# Substitutions in a nanobody directed against archaeal RaiA

Target, the archaeal ribosome-associated translation inhibitor RaiA: MEEESRKLGGNIELSGFRDIDSSSMIVLKKIIGNHARRISELAKKMENLHIILKPIHQREKSEKYEVHAKVLDGGKVYASEAVDRNLFVAIDDVLKRVQREME

Starting nanobody, numbered sequentially along its chain: EVQLVESGGGVVQPGGSLRLSCAASGFTLSDSVMYWYRQAAGIERELIAYITSGGSTKYVDSVKGRFTISRDNSENTMYLQMNSLRAEDTGLYYCARSVFFFRLEGGLEPDPDHWGQGTLVTVSS

Computed backbone of the complex, before any changes:
Amino acid sequence: MEEESRKLGGNIELSGFRDIDSSSMIVLKKIIGNHARRISELAKKMENLHIILKPIHQREKSEKYEVHAKVLDGGKVYASEAVDRNLFVAIDDVLKRVQREME
Amino acid sequence: EVQLVESGGGVVQPGGSLRLSCAASGFTLSDSVMYWYRQAAGIERELIAYITSGGSTKYVDSVKGRFTISRDNSENTMYLQMNSLRAEDTGLYYCARSVFFFRLEGGLEPDPDHWGQGTLVTVSS
């Protein structure tokens, strides 16, 4: 009998990206998808990858993006965060960090 | 080497039925999110239905109740049963897949990475 042990297709949720332009979102989804594939290989049962871009306080003259990542794997939660002036770098870094937590 | 090949299109009268097939190779169909899109001449492809790896299905309002998506995992093939066809259903029908199901701000963000060549459905009175 076939088992469900090889399922991919976990949900990837993006929150806080409302103000990010569409061309950047295309690139971001590619970066995130590539990492999600690696995360799913590390996971026993990947259920969700949630990436949150935190609101930026304008008064602080912050040009930095703060990003959090959370992976739900068979009821176990892995979390990481990263900060960078470049959004693509912050996303890449946060996803590398959560992968290290899963290794 | 991922390939998707649609078939089953044709000419049909309003109120008629067609069953479209999407044969997949190079991957296991049930490990992906599978989509049906359609494209009328001169406009963008529109998502009409999808089936998740877990088997959940969803339809846009214009086809809900008339179209049924299904799959046969032993044949690695997805189907679209189209009933009560209307003139506005005329177009090229594509199957597509993605490995992951993206949500942006809680909303659906389909991001297929592979597409078939399309099969033409013509509904003429």
């Amino acid at each position: 009998m076939e088992e469900e042990s090889r399922k991919l297709g976990g949900n990837i949720e993006l929150s806080g990206f409302r103000d990010i332009d569409s061309s950047s979102m295309i690139v971001l989804k590619k970066i995130i998808g590539n990492h999600a594939r690696r995360i799913s290989e590390l996971a026993k049962k990947m259920e969700n990858l949630h990436i949150i871009l935190k609101p930026i306080h304008q008064r602080e003259k912050s040009e930095k993006y703060e990003v959090h990542a959370k992976v739900l794997d068979g009821g176990k939660v892995y979390a990481s965060e990263a900060v960078d002036r470049n959004l693509f770098v912050a996303i890449d870094d946060v996803l590398k960090r959560v992968q290290r937590e899963m290794e | 080497e991922v390939q998707l090949v649609e078939s089953g299109g044709g000419v049909v009268q309003p109120g008629g039925s067609l069953r479209l097939s999407c044969a997949a190779s190079g991957f296991t169909l049930s490990d992906s999110v599978m989509y049906w899109y359609r494209q009328a001449a001169g406009i963008e492809r529109e998502l009409i239905a999808y089936i998740t790896s877990g088997g959940s299905t969803k339809y846009v309002d214009s086809v809900k109740g008339r179209f049924t998506i299904s799959r046969d995992n032993s044949e690695n093939t997805m189907y679209l049963q189209m009933n009560s066809l209307r003139a506005e259903d005329t177009g090229l029908y594509y199957c597509a897949r993605s490995v992951f199901f993206f949500r942006l701000e809680g909303g659906l963000e389909p991001d297929p990475d592979h597409w078939g060549q399309g099969t033409l459905v013509t509904v003429s009175s």

Every structure and effect reported here comes from a computational prediction of the interface, not from measurement.

(1) The first mutant has valine in place of Leu104 and aspartate in place of Glu109, both in the binder's CDR3 loop. Leu104 rests against target Leu14 and Met25, and Glu109 forms a salt bridge with target Lys29. Predicted affinity rises, and this mutant becomes the template for further substitutions. Both shorter side chains preserve these contacts, and Asp109 also packs against Lys29, suggesting a closer fit.

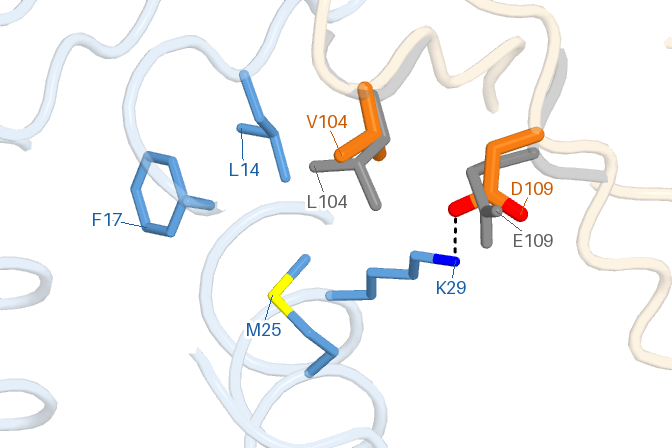
Valine at 104 and aspartate at 109 (orange, old side chains gray) with target Leu14, Phe17, Met25 and Lys29 (blue). Here and below, any dashes link polar atoms that lie close in one sampled model; some don't hold up in repeat predictions, and the text doesn't count them.

(2) Tyrosine goes in place of Phe100, which contacts target Gly9, Ile12, Ala36 and Arg37, and lysine in place of Val104, which meets target Leu14 and Met25. Predicted binding is reduced, and the template stands. The mutant cannot be placed reliably on the target, but a hydroxyl or a charge may be unwelcome at these largely nonpolar sites.

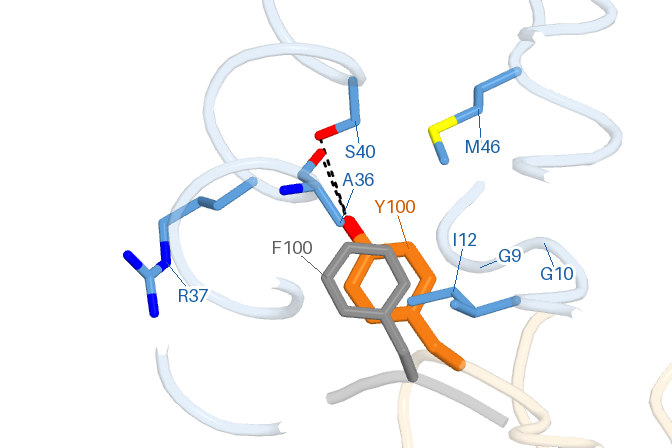
Tyrosine in place of Phe100, with target Gly9, Ile12, Ala36 and Arg37.

(3) This mutant carries tryptophan in place of Phe102, whose ring lies against target Ile12, Lys29 and Ile32. The modelled interaction gets stronger, and Trp102 is kept. The larger ring retains those partners and reaches Gly33, probably filling more of the space between the target's strand and helix.

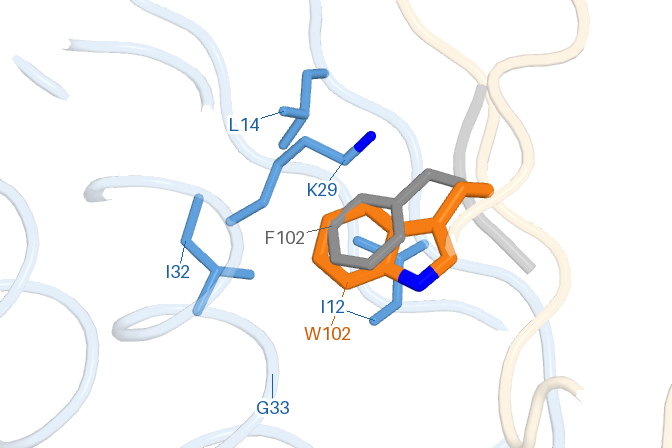
Tryptophan in place of Phe102, with target Ile12, Lys29, Ile32 and Gly33.

(4) Glutamate is tested in place of Val99, which touches target Leu8, with leucine in place of Phe101, which contacts target Asn11 and makes backbone hydrogen bonds with Gly10 and Ile12. Predicted binding is improved, and both enter the template. Leu101 preserves the old contacts, while Glu99 adds a backbone bond to target Gly9 and a salt bridge to Arg37. That arginine loses its bridge to binder Asp113 but also its proximity to the like-charged binder Arg97. Better charge pairing is a plausible cause, although neither substitution is tested alone.

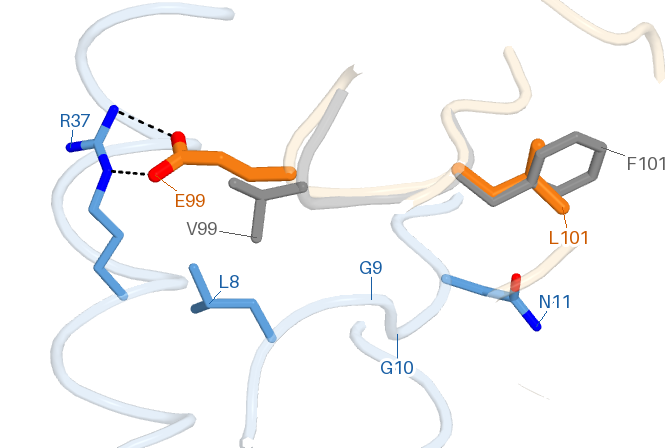
Glutamate at 99 and leucine at 101, with target Leu8, Gly9, Asn11 and Arg37.

(5) The substitutions are glutamine in place of Leu101, beside target Asn11, and isoleucine in place of Val104, beside target Leu14 and Met25. Predicted affinity falls sharply, and neither is kept. The backbone bonds at 101 survive, but packing against Asn11 and Met25 disappears, suggesting that side-chain fit matters in addition to strand pairing.

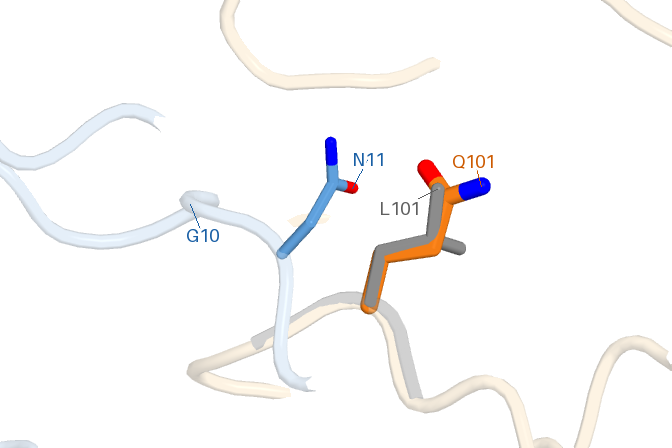
Glutamine in place of Leu101, with target Gly10 and Asn11.

(6) In CDR2, leucine goes in place of Thr52, which has no consistent contact with the target. This is predicted to impair binding severely, so threonine stays. Leucine makes no lasting contact either, and binder Ser53 gains a hydrogen bond to the backbone of target Leu8. The contacts do not explain the loss.

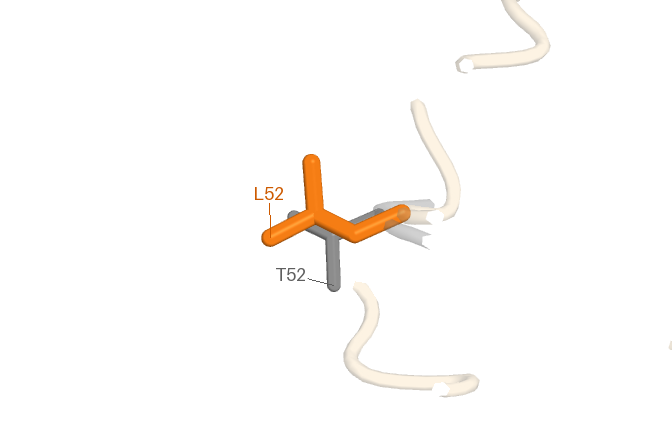
Leucine in place of binder Thr52.

(7) This mutant has glutamine in place of Glu99, the partner of target Leu8, Gly9 and Arg37, and isoleucine in place of Leu101, which lies along target Gly10 to Ile12. The modelled interaction gets much weaker, and the template is retained. Ile101 reproduces the leucine's contacts, whereas Gln99 only grazes the target. Loss of the charge that pairs with Arg37 is the likelier cause.

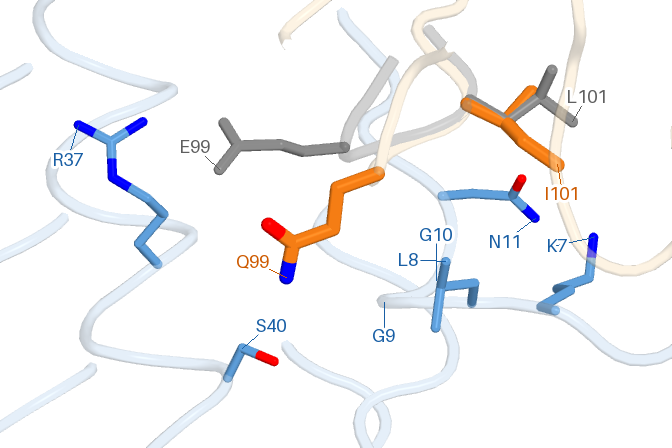
Glutamine at 99 and isoleucine at 101, with target Leu8, Gly9, Asn11 and Arg37.

(8) CDR1 receives valine in place of Leu29, which has no regular target partner, and arginine in place of Ser32, which just brushes target Gly9. Predicted affinity rises, and both are carried forward. Arg32 forms a salt bridge with target Glu4 and hydrogen bonds to the backbone of Glu3 and Arg6. Binder Val2 also meets Glu4, and binder Asp31 and Ser53 bond to the backbone of target Leu8. Since Val29 remains out of contact, the gain probably comes from arginine engaging the target's acidic N-terminal segment.

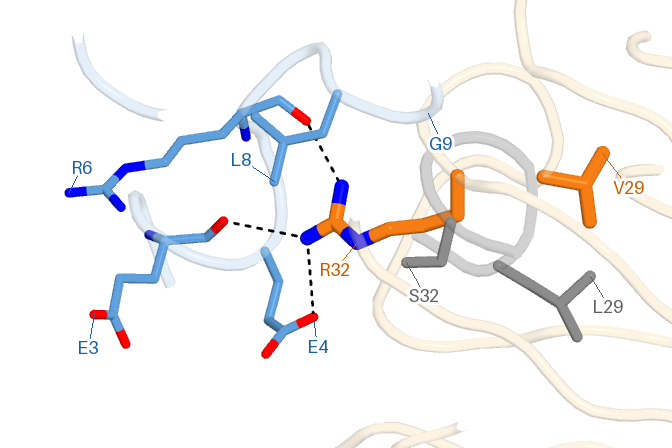
Arginine at 32 and valine at 29, with target Glu3, Glu4, Arg6 and Leu8.

(9) Lysine is introduced in place of Arg97, a CDR3 residue that now forms a salt bridge with target Glu4. Predicted binding is greatly reduced, and arginine remains. No dependable binding arrangement emerges. Positive charge alone appears insufficient, perhaps because lysine lacks arginine's reach and its broad hydrogen-bonding group.

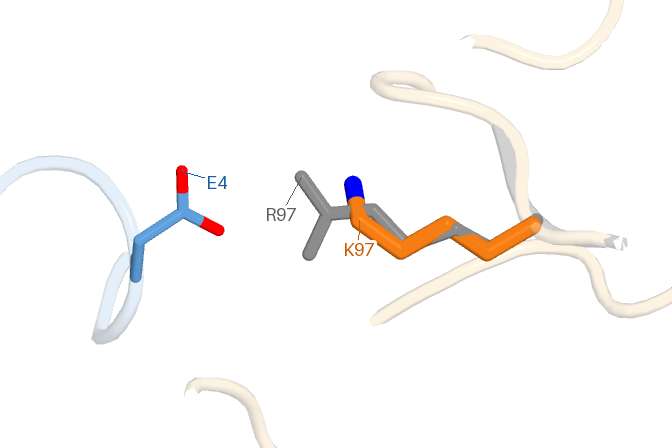
Lysine in place of Arg97, overlaid on the template's pose, with target Glu4.

(10) The mutant combines tyrosine in place of Arg32, which holds target Glu3, Glu4 and Arg6, with tryptophan in place of Phe100, now seated among target Leu8, Gly10, Ile12, Ala36, Arg37 and Met46. Predicted affinity falls, and both are dropped. Trp100 keeps the same partners, but Tyr32 only leans on Leu8, and binder Val2 and Arg97 also release Glu4. The lost N-terminal contacts are the more evident explanation.

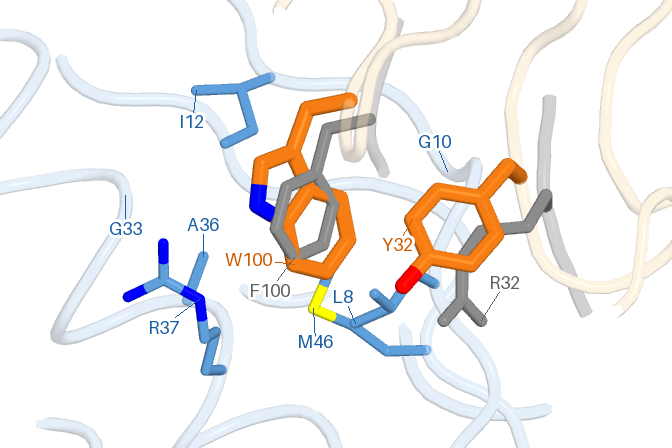
Tryptophan at 100 and tyrosine at 32, with target Leu8, Ile12, Arg37 and Met46.

(11) Serine stands in place of Glu99, which contacts target Leu8 and Gly9 and pairs with Arg37. The modelled interaction gets far weaker, so the template keeps glutamate. Ser99 has no stable partner, and binder Arg32 and Ser53 lose hydrogen bonds to the target. This single substitution shows that Glu99 matters, probably because its length and charge anchor it to Arg37 and steady neighbouring loops.

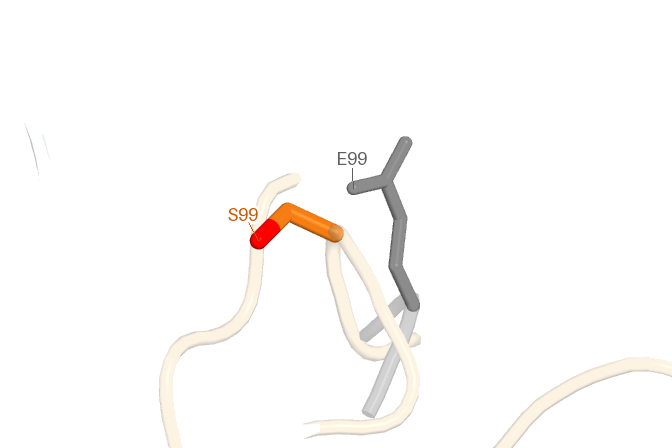
Serine in place of Glu99, with the template overlaid on the mutant's pose.

(12) Phenylalanine returns in place of both Leu101, next to target Asn11, and Trp102, which covers target Ile12, Leu14, Lys29, Ile32 and Gly33. Predicted affinity falls steeply, and the template is unchanged. The binder shifts, with Phe101 gaining target Leu8 but Phe102 retaining only Ile12 and Lys29. Poorer filling at 102 would agree with mutant 3, although Phe101 may contribute.

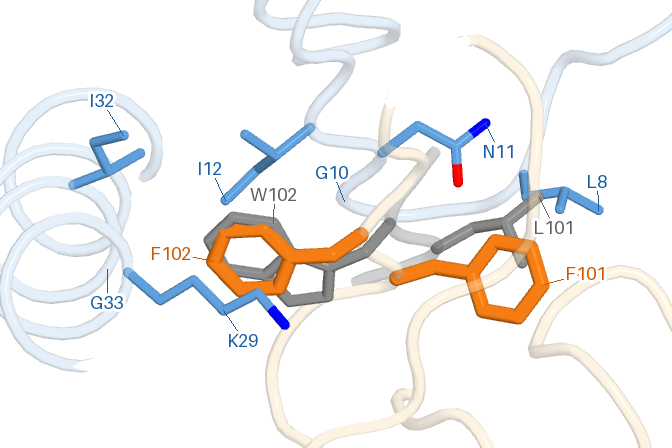
Phenylalanine at 101 and 102, with target Leu8, Asn11, Ile12 and Lys29.

(13) Serine goes in place of Arg32, the partner of target Glu3, Glu4 and Arg6, and aspartate in place of CDR3 Glu105, which runs along target Leu14 to Arg18 and forms a salt bridge with the latter. The pair is predicted to impair binding and is not adopted. Ser32 merely skims target Leu8 and Gly9, while Asp105 still bonds to the target backbone but lacks the Arg18 bridge. Either lost charge pair could be responsible.

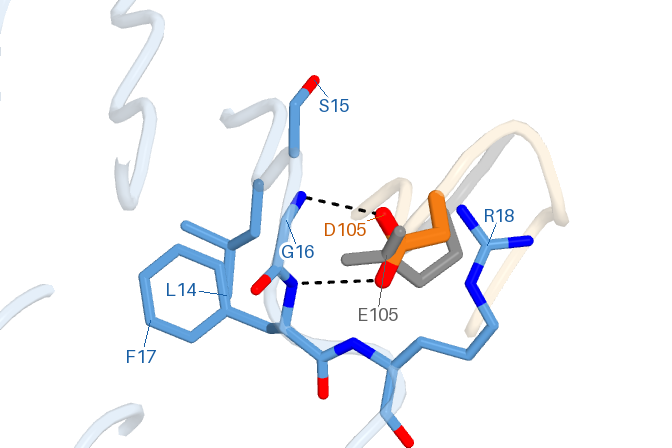
Aspartate in place of Glu105, with target Leu14 through Arg18.

(14) This mutant has tyrosine in place of Arg32, at the target's N-terminal segment, and threonine in place of Phe100, which spans target residues including Ile12, Ala36, Arg37 and Met46. Predicted binding is strongly reduced, and neither is retained. Tyr32 finds no steady partner. Thr100 touches target Leu8 and Ile12 and bonds to the Gly10 backbone, but seems too small to reach the helix. The larger loss than in mutant 10, which shares Tyr32, points to a need for a bulky nonpolar group at 100.

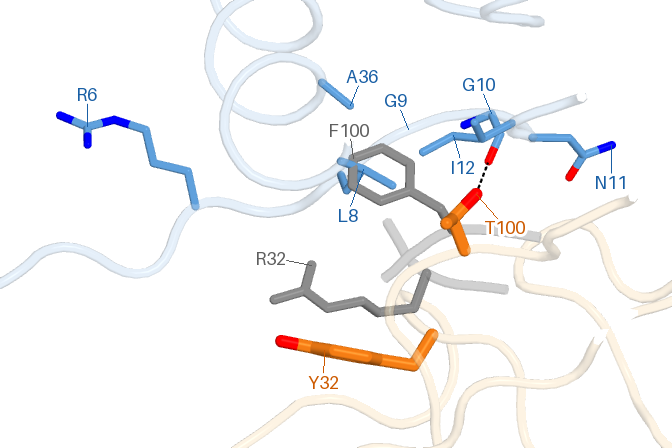
Threonine at 100 and tyrosine at 32, with target Arg6, Leu8, Gly10 and Ile12.

(15) Glycine is tested in place of Asp31, which contacts target Lys7 and the Leu8 backbone, with histidine in place of Phe100, between target Ile12 and the helix. Predicted affinity falls markedly, and the template stays. The binder moves, Gly31 disengages, His100 keeps only Ile12, and binder Arg32 loses target Glu4. A more flexible CDR1 and a more polar ring may both contribute.

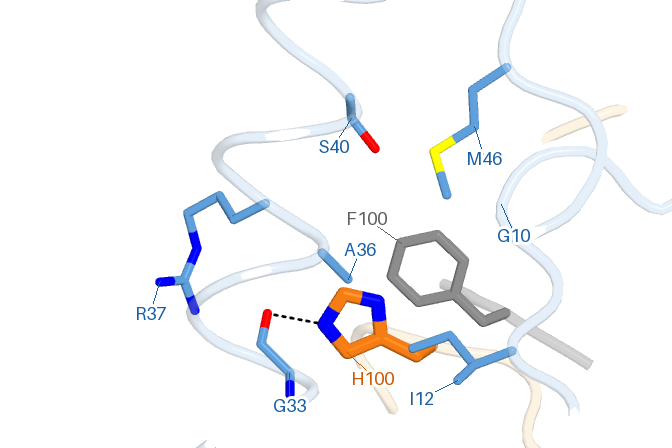
Histidine in place of Phe100, with target Ile12, Ala36, Arg37 and Met46.

(16) Leucine goes in place of Phe100, at the patch around target Ile12 and Ala36, and serine in place of Glu105, along target Leu14 to Arg18. The modelled interaction becomes much weaker, and both are discarded. The binder's position is too uncertain to assign contacts, but shrinking two widely connected side chains may loosen both ends of the paired CDR3 strand.

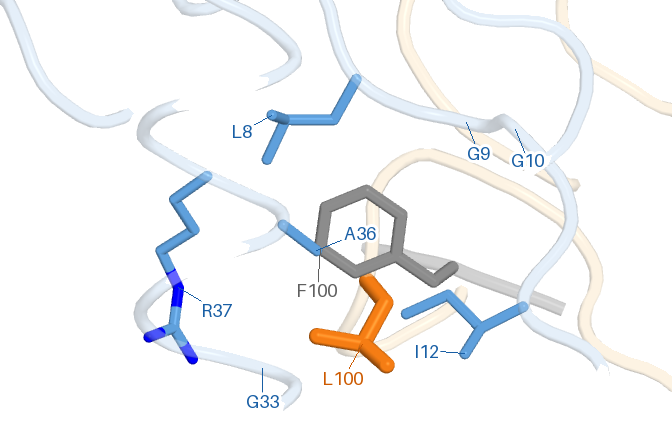
Leucine in place of Phe100, overlaid on the template's pose, with target Leu8, Ile12, Ala36 and Arg37.

(17) The mutant carries tyrosine in place of Arg97, which pairs with target Glu4. This is predicted to impair binding greatly, and arginine is kept. Tyr97 makes no persistent contact, and binder Val2, Asp31 and Arg32 lose target Glu4, Lys7 and Glu3, respectively. Together with mutant 9, this suggests that arginine specifically helps hold the target's N-terminal segment.

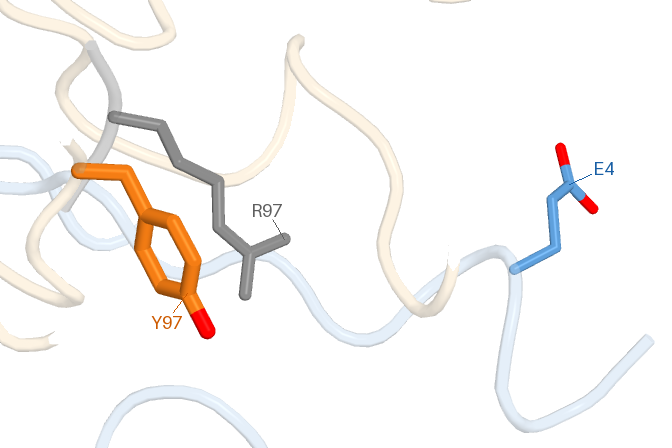
Tyrosine in place of Arg97, with target Glu4.

The best design is mutant 8, with predicted binding greatly improved over the start. It carries Val29, Arg32, Glu99, Leu101, Trp102, Val104 and Asp109.

Final sequence: EVQLVESGGGVVQPGGSLRLSCAASGFTVSDRVMYWYRQAAGIERELIAYITSGGSTKYVDSVKGRFTISRDNSENTMYLQMNSLRAEDTGLYYCARSEFLWRVEGGLDPDPDHWGQGTLVTVSS

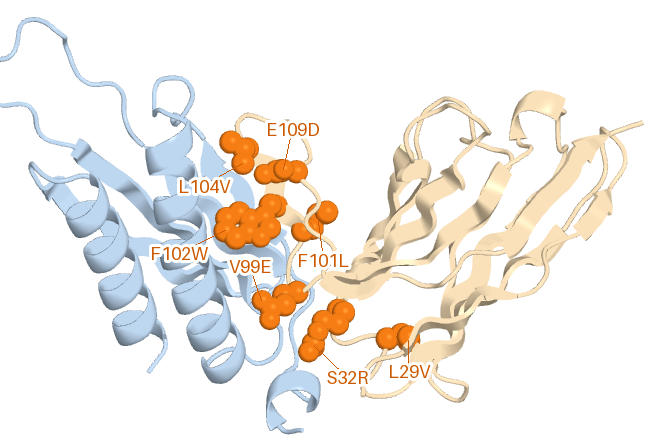
The final complex, with the target pale blue, the binder pale orange and side chains that differ from the start as orange spheres.

Against RaiA, the predictions favor a CDR3 whose backbone at positions 99, 101, 103 and 105 pairs with the target from Gly9 to Leu14. Large aromatic side chains, phenylalanine at 100 and tryptophan at 102, pack between that stretch and the helix, supported by nonpolar Leu101 and Val104. Complementary charges surround this core: binder Glu99, Glu105 and Asp109 meet target Arg37, Arg18 and Lys29, while binder Arg32 and Arg97 engage target Glu4.

Single substitutions argue against serine at 99, lysine or tyrosine at 97 and, for unclear reasons, leucine at 52. With less certainty, because the changes come in pairs, the predictions also disfavor smaller or more polar residues at 100, glutamine at 101, lysine or isoleucine at 104, a shorter side chain at 105, glycine at 31 and loss of the arginine at 32.